# Fitting a minibinder to a phage DUF559 protein

How do you grip a surface that is partly oily and partly charged? Our target, a DUF559 domain-containing protein from an uncultured Caudovirales phage, poses that problem. The site is a helix bearing alanines, leucines and arginines, flanked by loops. Covering nonpolar groups releases water, which is generally favorable, but polar groups that lose their water need new partners.

Here is the target: MKHDYSAAVRLACRALQIPEPTAEYVFALPRKFRADFCWIPQQIILEIEGGTWIQGRHSRGESDHEKYNLAASLGYRVFRTTPQKVGNLALYHLIKGLL

And here is our starting minibinder, 70 residues in four helices: QKIDVSDEEEEEVVDRVVAWIEGDNFEELVRVLKKLSRKGAESVIRGYFSRVGVTLSEEPAALYYEKLVQ

In silico complex, binder last:
Amino acid sequence: MKHDYSAAVRLACRALQIPEPTAEYVFALPRKFRADFCWIPQQIILEIEGGTWIQGRHSRGESDHEKYNLAASLGYRVFRTTPQKVGNLALYHLIKGLL
Amino acid sequence: QKIDVSDEEEEEVVDRVVAWIEGDNFEELVRVLKKLSRKGAESVIRGYFSRVGVTLSEEPAALYYEKLVQ
Repeated sequence: MKHDYSAAVRLACRALQIPEPTAEYVFALPRKFRADFCWIPQQIILEIEGGTWIQGRHSRGESDHEKYNLAASLGYRVFRTTPQKVGNLALYHLIKGLL
Repeated sequence: QKIDVSDEEEEEVVDRVVAWIEGDNFEELVRVLKKLSRKGAESVIRGYFSRVGVTLSEEPAALYYEKLVQ
């Protein structure tokens, strides 16, 4: 069964009274790189690594490098977590300080 | 004034919590958490995360309770 990390992120955001991010946001058109979650006004991306097999275990590393380098060049701050830690409020408290 | 619930009743509460959060109805979530014992409310919170495929391995349900209710 595919896990719906949006549900966990939404509760964490409510708990810390921060706005919910946009899920599955394409941040770099015409390149179609997709952020798992993005606080668009603040250019903050949250990626949950290891949470999906849609691209297999790994695309080729080059695609991941391109994605993150492009996000950085556009001014995004990228936070990474895992399925095991997506409920950790410390992560969202850190993000809250940037909002 | 607090209500204790059986394991079966707890599953029904978790079903409702899933629906409330999906529907952006956090007021009902908070109302139910306030009616339950602290232990029961924390168990419901753990149940919610379990239903969405997340185990609170490093974050206790108590902290979620504090932030959501208090």

Every structure and outcome here is computed rather than measured, with each effect judged by comparing one predicted interface with another. Each variant is made from the running best and compared with it, beginning with the starting design.

## Helix 4 and the target's nonpolar face

We begin with K67F, in the binder's helix 4, which is predicted to be neutral. The lysine lies against target A15 and L16. Phenylalanine keeps those neighbors and reaches target L89 and H93, while binder L63 loses touch with L89. The ring may simply trade one contact for another, and we keep the lysine.

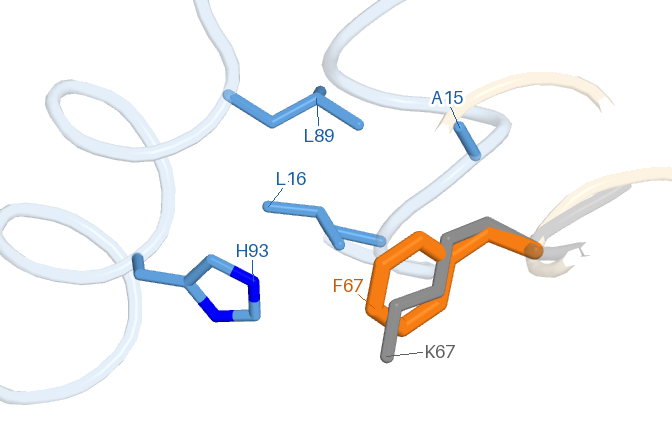
K67F beside target A15, L16, L89 and H93, with the old side chain gray, the new one orange and target residues blue. These views use one predicted model apiece and draw its polar contacts as dashes; the text follows the consensus of the predictions, so the two can differ.

With Y64E, on the same helix, predicted affinity falls sharply. The tyrosine spans target L11, A12, A15, G87 and L89, and hydrogen-bonds to the G87 backbone. With glutamate there, the binder can no longer be placed reliably. A likely reason is that a charge has replaced a broad ring on a surface that offers it no countercharge.

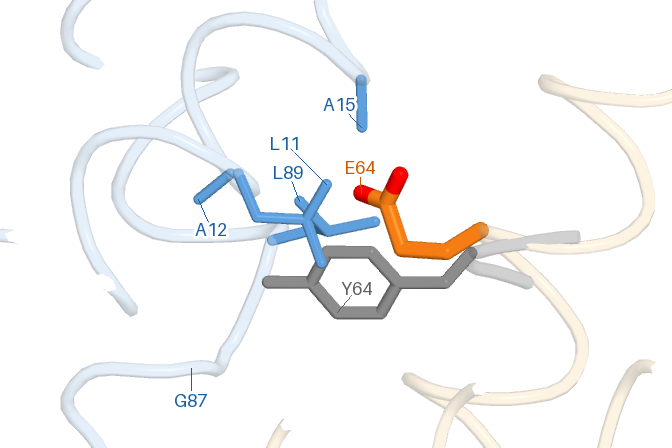
Y64E, laid onto the earlier design's pose, with target L11, A12, A15, G87 and L89.

Next we combine D24E, F26Y and Y64F, and predicted affinity stays about level. Binder residue 24, in a loop, retains its salt bridge to target R10 and stays near the like-charged E20. Binder residue 26, in helix 2, still covers target L11 and R14. F64 preserves the tyrosine's packing without its hydrogen bond, suggesting that the ring matters more than the hydroxyl, although effects could cancel within the trio. We carry none of them forward.

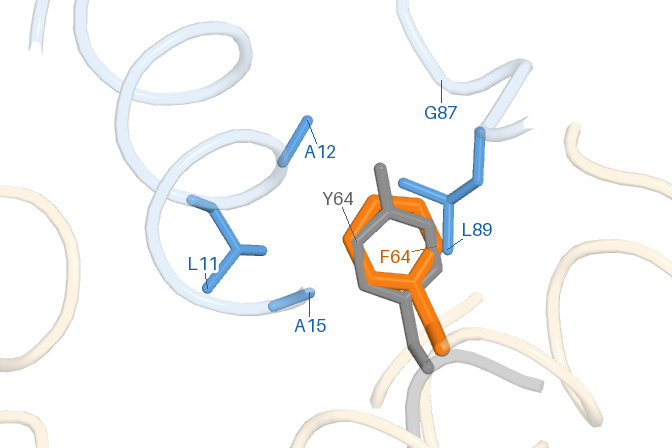
Y64F among target L11, A12, A15, G87 and L89.

A variant with E22W, Y64F and L68W is predicted to bind far worse. Beforehand, E22 in the binder's helix 1 only grazes target R10, and L68 in helix 4 rests on target L11 and A15. Afterward, there is no dependable complex to inspect. Since Y64F is tolerated in the previous combination, suspicion falls on the bulky tryptophans, but we cannot separate their effects.

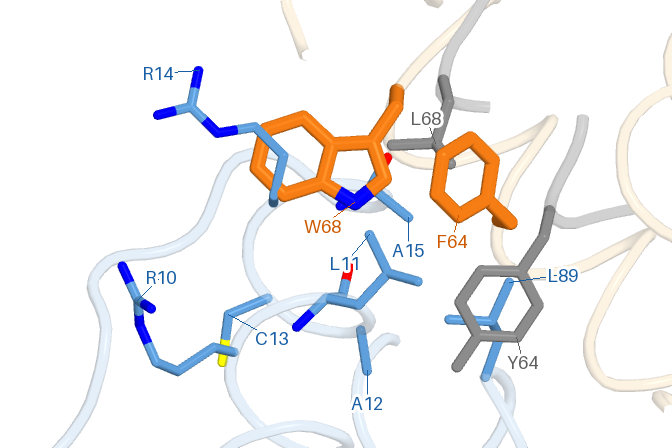
Y64F and L68W, laid onto the earlier design's pose, with target R10, L11, A12, C13, R14, A15 and L89.

L68E, on its own, is predicted to be strongly deleterious. Where leucine meets target L11 and A15, we now have a carboxylate, and the binder's position becomes uncertain. Target R14 is nearby, but its positive charge apparently cannot make up for the lost nonpolar contact.

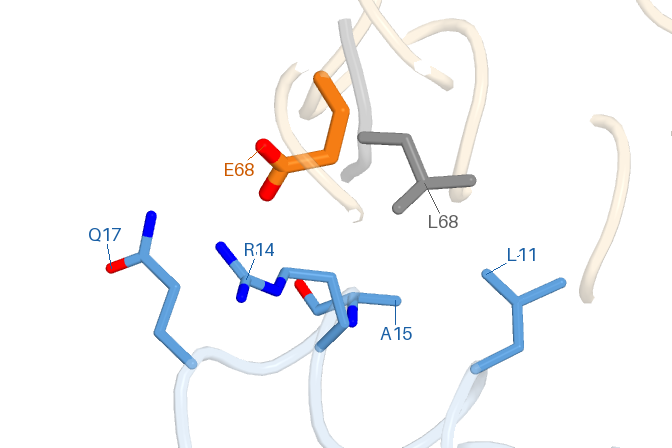
L68E near target L11, R14, A15 and Q17.

Y64I is expected to reduce affinity greatly, and it too yields no convincing bound arrangement. Isoleucine is hydrophobic, but it is short and branches next to the backbone. It probably cannot stretch from target L11 and A15 across to G87 and L89, as tyrosine and phenylalanine both do. The starting design remains the running best.

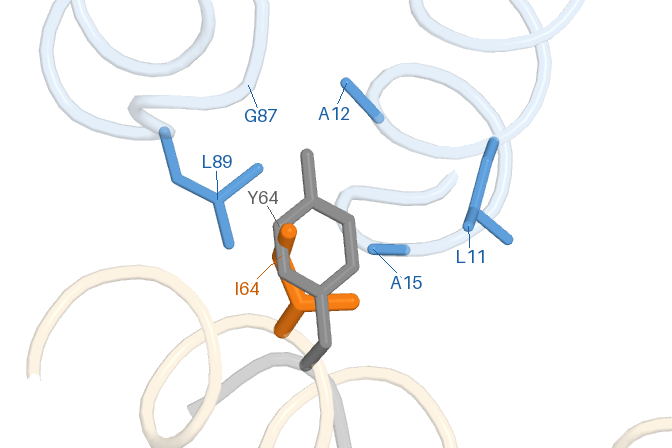
Y64I with target L11, A12, A15, G87 and L89.

## The arginine edge

Now take D24G, E27D and V30I together: predicted affinity rises substantially. Glycine in the binder's loop gives up the salt bridge to target R10, but also removes a negative charge close to target E20. In helix 2, residues 27 and 30 previously have no steady partner; now D27 forms a salt bridge with target R14, and I30 brushes it.

The neighbors adjust too. The backbone hydrogen bond to target R10 passes from binder I21 to E22, binder F26 meets R10, and I21 takes over from binder Y48 against target A7. Less repulsion and a more flexible loop could both contribute, but no single mutation can take the credit. All three enter the running best.

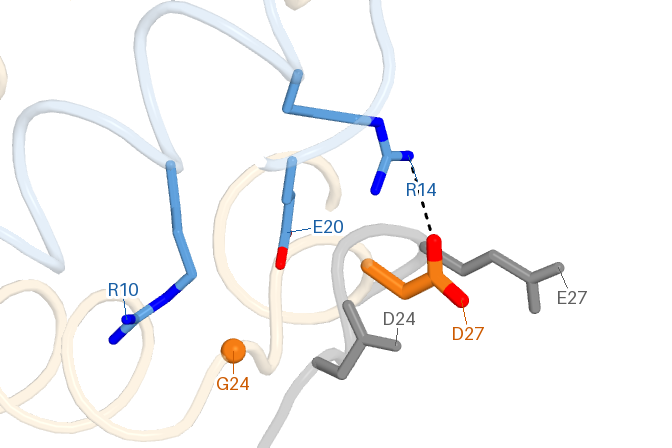
D24G and E27D with target R10, R14 and E20.

E22F is predicted to diminish binding. This helix 1 residue hydrogen-bonds to target R10 through its backbone, so the bond survives the swap. Elsewhere, binder Y48 loses its packing against target A8, while binder I21 and V54 gain contacts. Those changes do not clearly explain the decline, and glutamate stays.

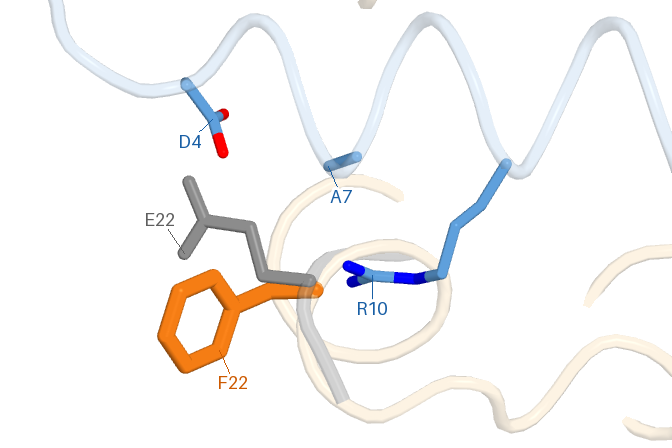
E22F near target D4, A7 and R10.

## The end of helix 4

L68A is predicted to bind much worse. In the running best, this leucine touches target L11, R14 and A15; with alanine, no trustworthy placement emerges. Notice that we add no charge this time. Taken with L68E, that suggests the loss of leucine's nonpolar bulk is damaging in itself.

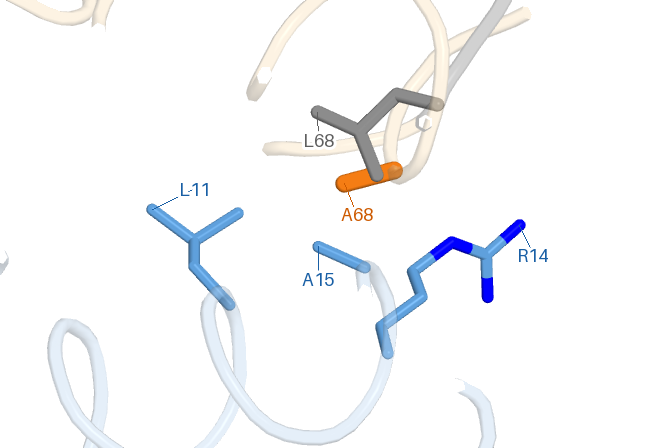
L68A facing target L11, R14 and A15.

Next door, K67W brings a steep fall in predicted affinity. Tryptophan keeps the lysine's contacts with target A15 and L16 and adds H93. However, binder L63 leaves target L89, and binder Y48 loses both its packing and its hydrogen bond at target A8. Phenylalanine is tolerated here in the starting design, so perhaps the larger ring nudges the whole binder out of position. We keep K67 and L68.

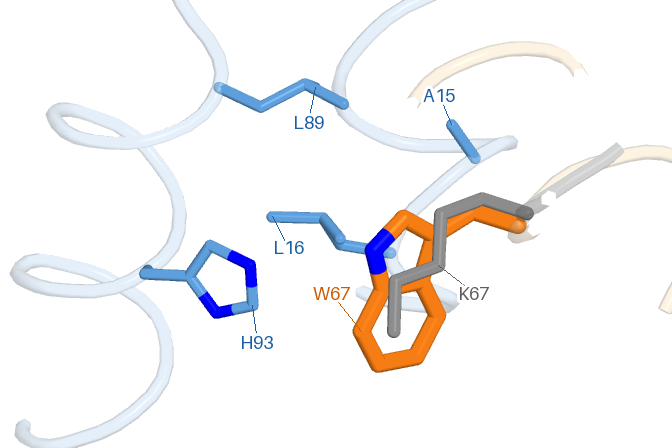
K67W beside target A15, L16, L89 and H93.

## Around target A7, A8 and L11

Y48F, in the binder's helix 3, is predicted to boost binding. The tyrosine contacts target A8 and L11 and hydrogen-bonds to the A8 backbone. Phenylalanine gives up that bond and covers A7 as well. Binder F49 also gains target A8, and binder I21 regains its backbone bond to target R10, although binder D27 loses its salt bridge. Without a hydroxyl to accommodate, the ring plausibly settles more snugly over the small alanines. This variant becomes the running best.

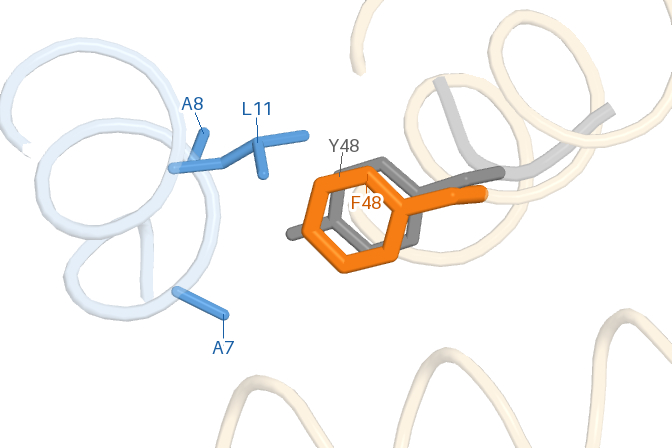
Y48F over target A7, A8 and L11.

In helix 1, I21V leaves predicted binding essentially unchanged. Valine, one carbon smaller, keeps isoleucine's contacts with target A7 and L11 and its backbone bond to R10, and also leans on R10. Binder L56 slips off target G87. A slightly smaller hydrophobe seems adequate, but with no clear gain we retain isoleucine.

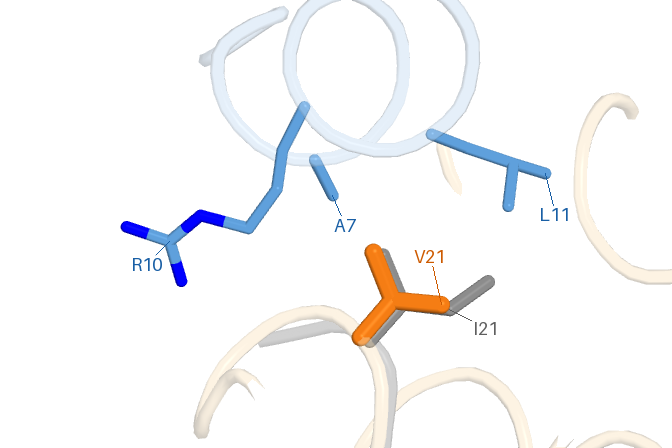
I21V against target A7, R10 and L11.

L29H, in helix 2, is expected to reduce affinity severely. Both leucine and histidine only skim target L11, and binder D27 even recovers its salt bridge to target R14, so the contacts do not explain the result. One possibility is that a polar ring disturbs the packing between the binder's own helices. Leucine stays.

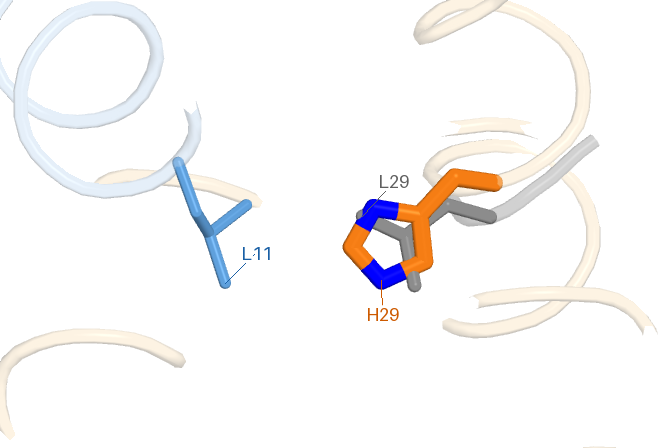
L29H near target L11.

With I21T, the design is predicted to bind worse. Threonine holds on to target A7 and the backbone bond to R10, but loses L11. Binder L29 moves against L11 and the D27 salt bridge returns, evidently without compensating. Threonine is about the size of the tolerated valine, which points to polarity as the problem. We keep I21.

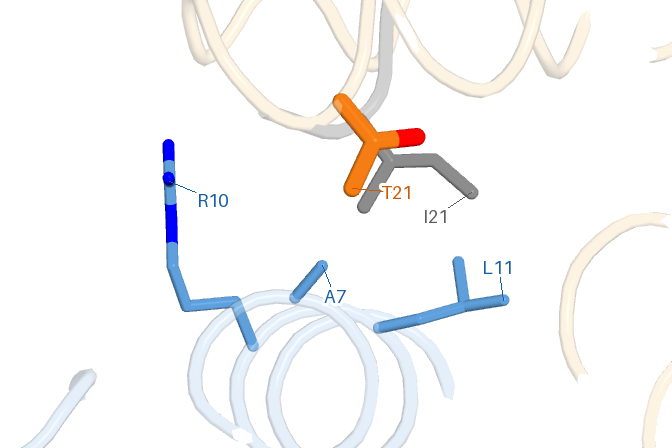
I21T against target A7, R10 and L11.

## The patch at target N88 and L89

P60M, in the binder's helix 4, is predicted to be beneficial. Proline has no consistent contact with the target, whereas methionine reaches target N88 and L89. Binder V54 lets go of target V86, but the long, flexible side chain appears to more than repay that by extending the covered surface. We carry M60 into the running best.

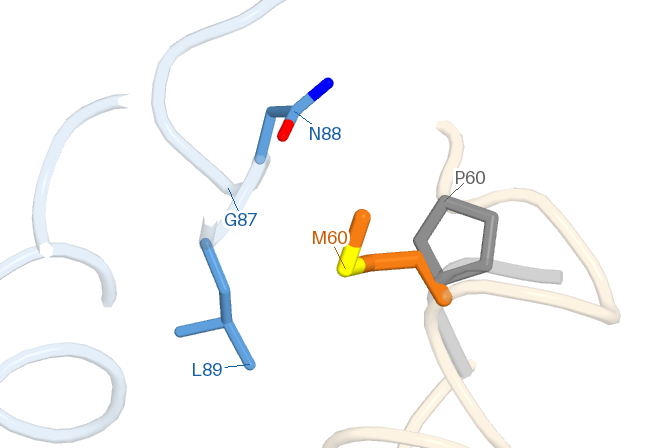
P60M beside target G87, N88 and L89.

## The aromatic cluster around target L11

Predicted affinity falls with F26G. The helix 2 ring lies across target R10, L11 and R14, while glycine hardly reaches R14. Helix 1 rearranges its contacts, with binder W20 taking over at target R10 and L11 as I21 and E22 lose their backbone bonds. Remember that arginine has a hydrocarbon stem: the ring probably earns its place by covering those stems along with the leucine.

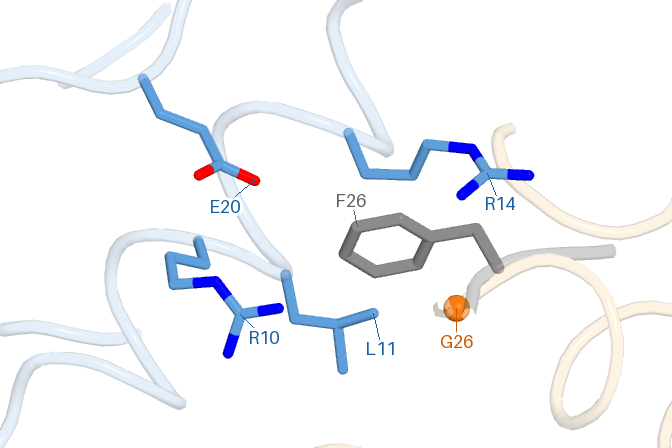
F26G with target R10, L11, R14 and E20.

Combining F26R, F48L and F49L is predicted to diminish binding greatly. Binder R26 trades the ring's packing for a salt bridge to target E20. In helix 3, L48 retains target L11 but loses A7 and A8, and L49 retains target A8 and L11 but loses G87. Binder I21 also comes off L11. We cannot apportion the blame, but the new charge pairing seems a poor exchange for so much packing. The phenylalanines all stay.

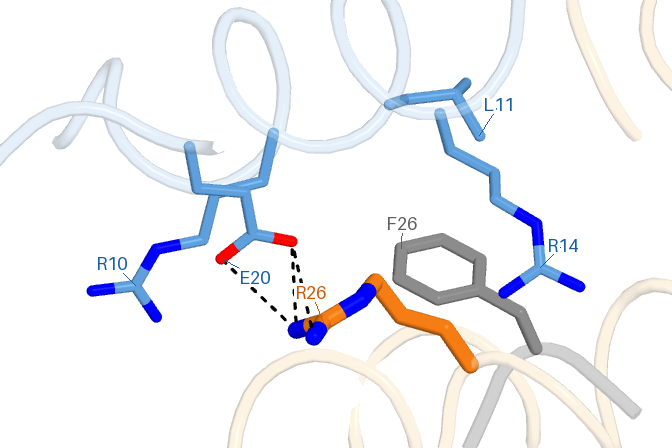
F26R with target R10, L11, R14 and E20.

## The loop facing target G87

L56I, between the binder's helices 3 and 4, is predicted to be neutral. Either isomer rests against target G87, and binder V54 regains target V86 without evident benefit. The branching of this side chain seems to matter little, and the running best is unchanged.

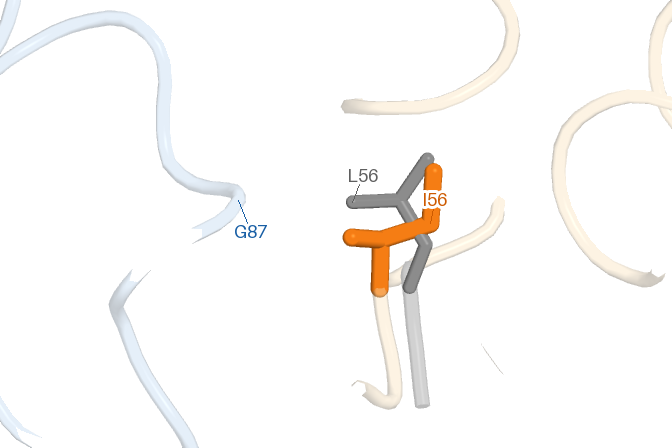
L56I next to target G87.

## What this target wants

The best design overall carries D24G, E27D, V30I, Y48F and P60M. Its interface is modelled with confidence, and it is predicted to bind far better than the starting design.

Here is its sequence: QKIDVSDEEEEEVVDRVVAWIEGGNFDELIRVLKKLSRKGAESVIRGFFSRVGVTLSEEMAALYYEKLVQ

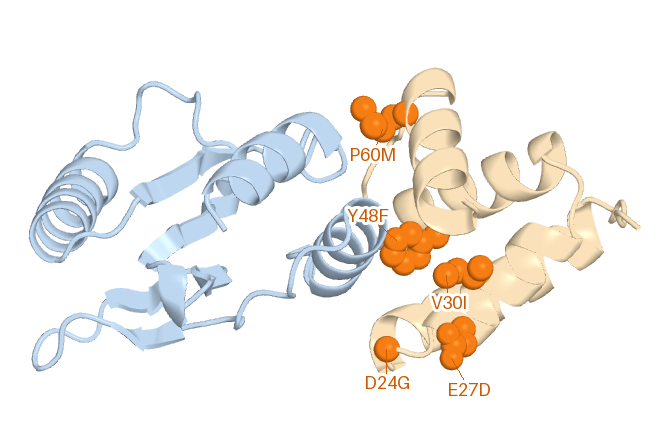
The whole final complex, with the target pale blue, the binder pale orange and side chains that differ from the start as orange spheres.

The predictions favor a close-fitting nonpolar collar around target L11, built from binder positions 21, 26, 48, 49, 64 and 68. They favor an aromatic ring at 64 to span the target's helix and its G87 loop, leucine at 68, and isoleucine or valine at 21. A ring at 26 suits the target's arginine stems, and phenylalanine at 48 suits its alanines. Phenylalanine at 49 looks worth keeping, though it is never changed alone.

At the margins, the predictions favor methionine at binder position 60, reaching target N88 and L89, and the binder's G24, D27 and I30 as a set along the charged edge.

They disfavor glutamate at binder positions 64 and 68, isoleucine at 64, and cutting back the side chain at 26 or 68. They also argue against threonine at 21, histidine at 29, phenylalanine at 22 and tryptophan at 67. Several variants gain a salt bridge and still lose predicted affinity, so on this target the predictions favor securing the nonpolar fit before adding charge pairs.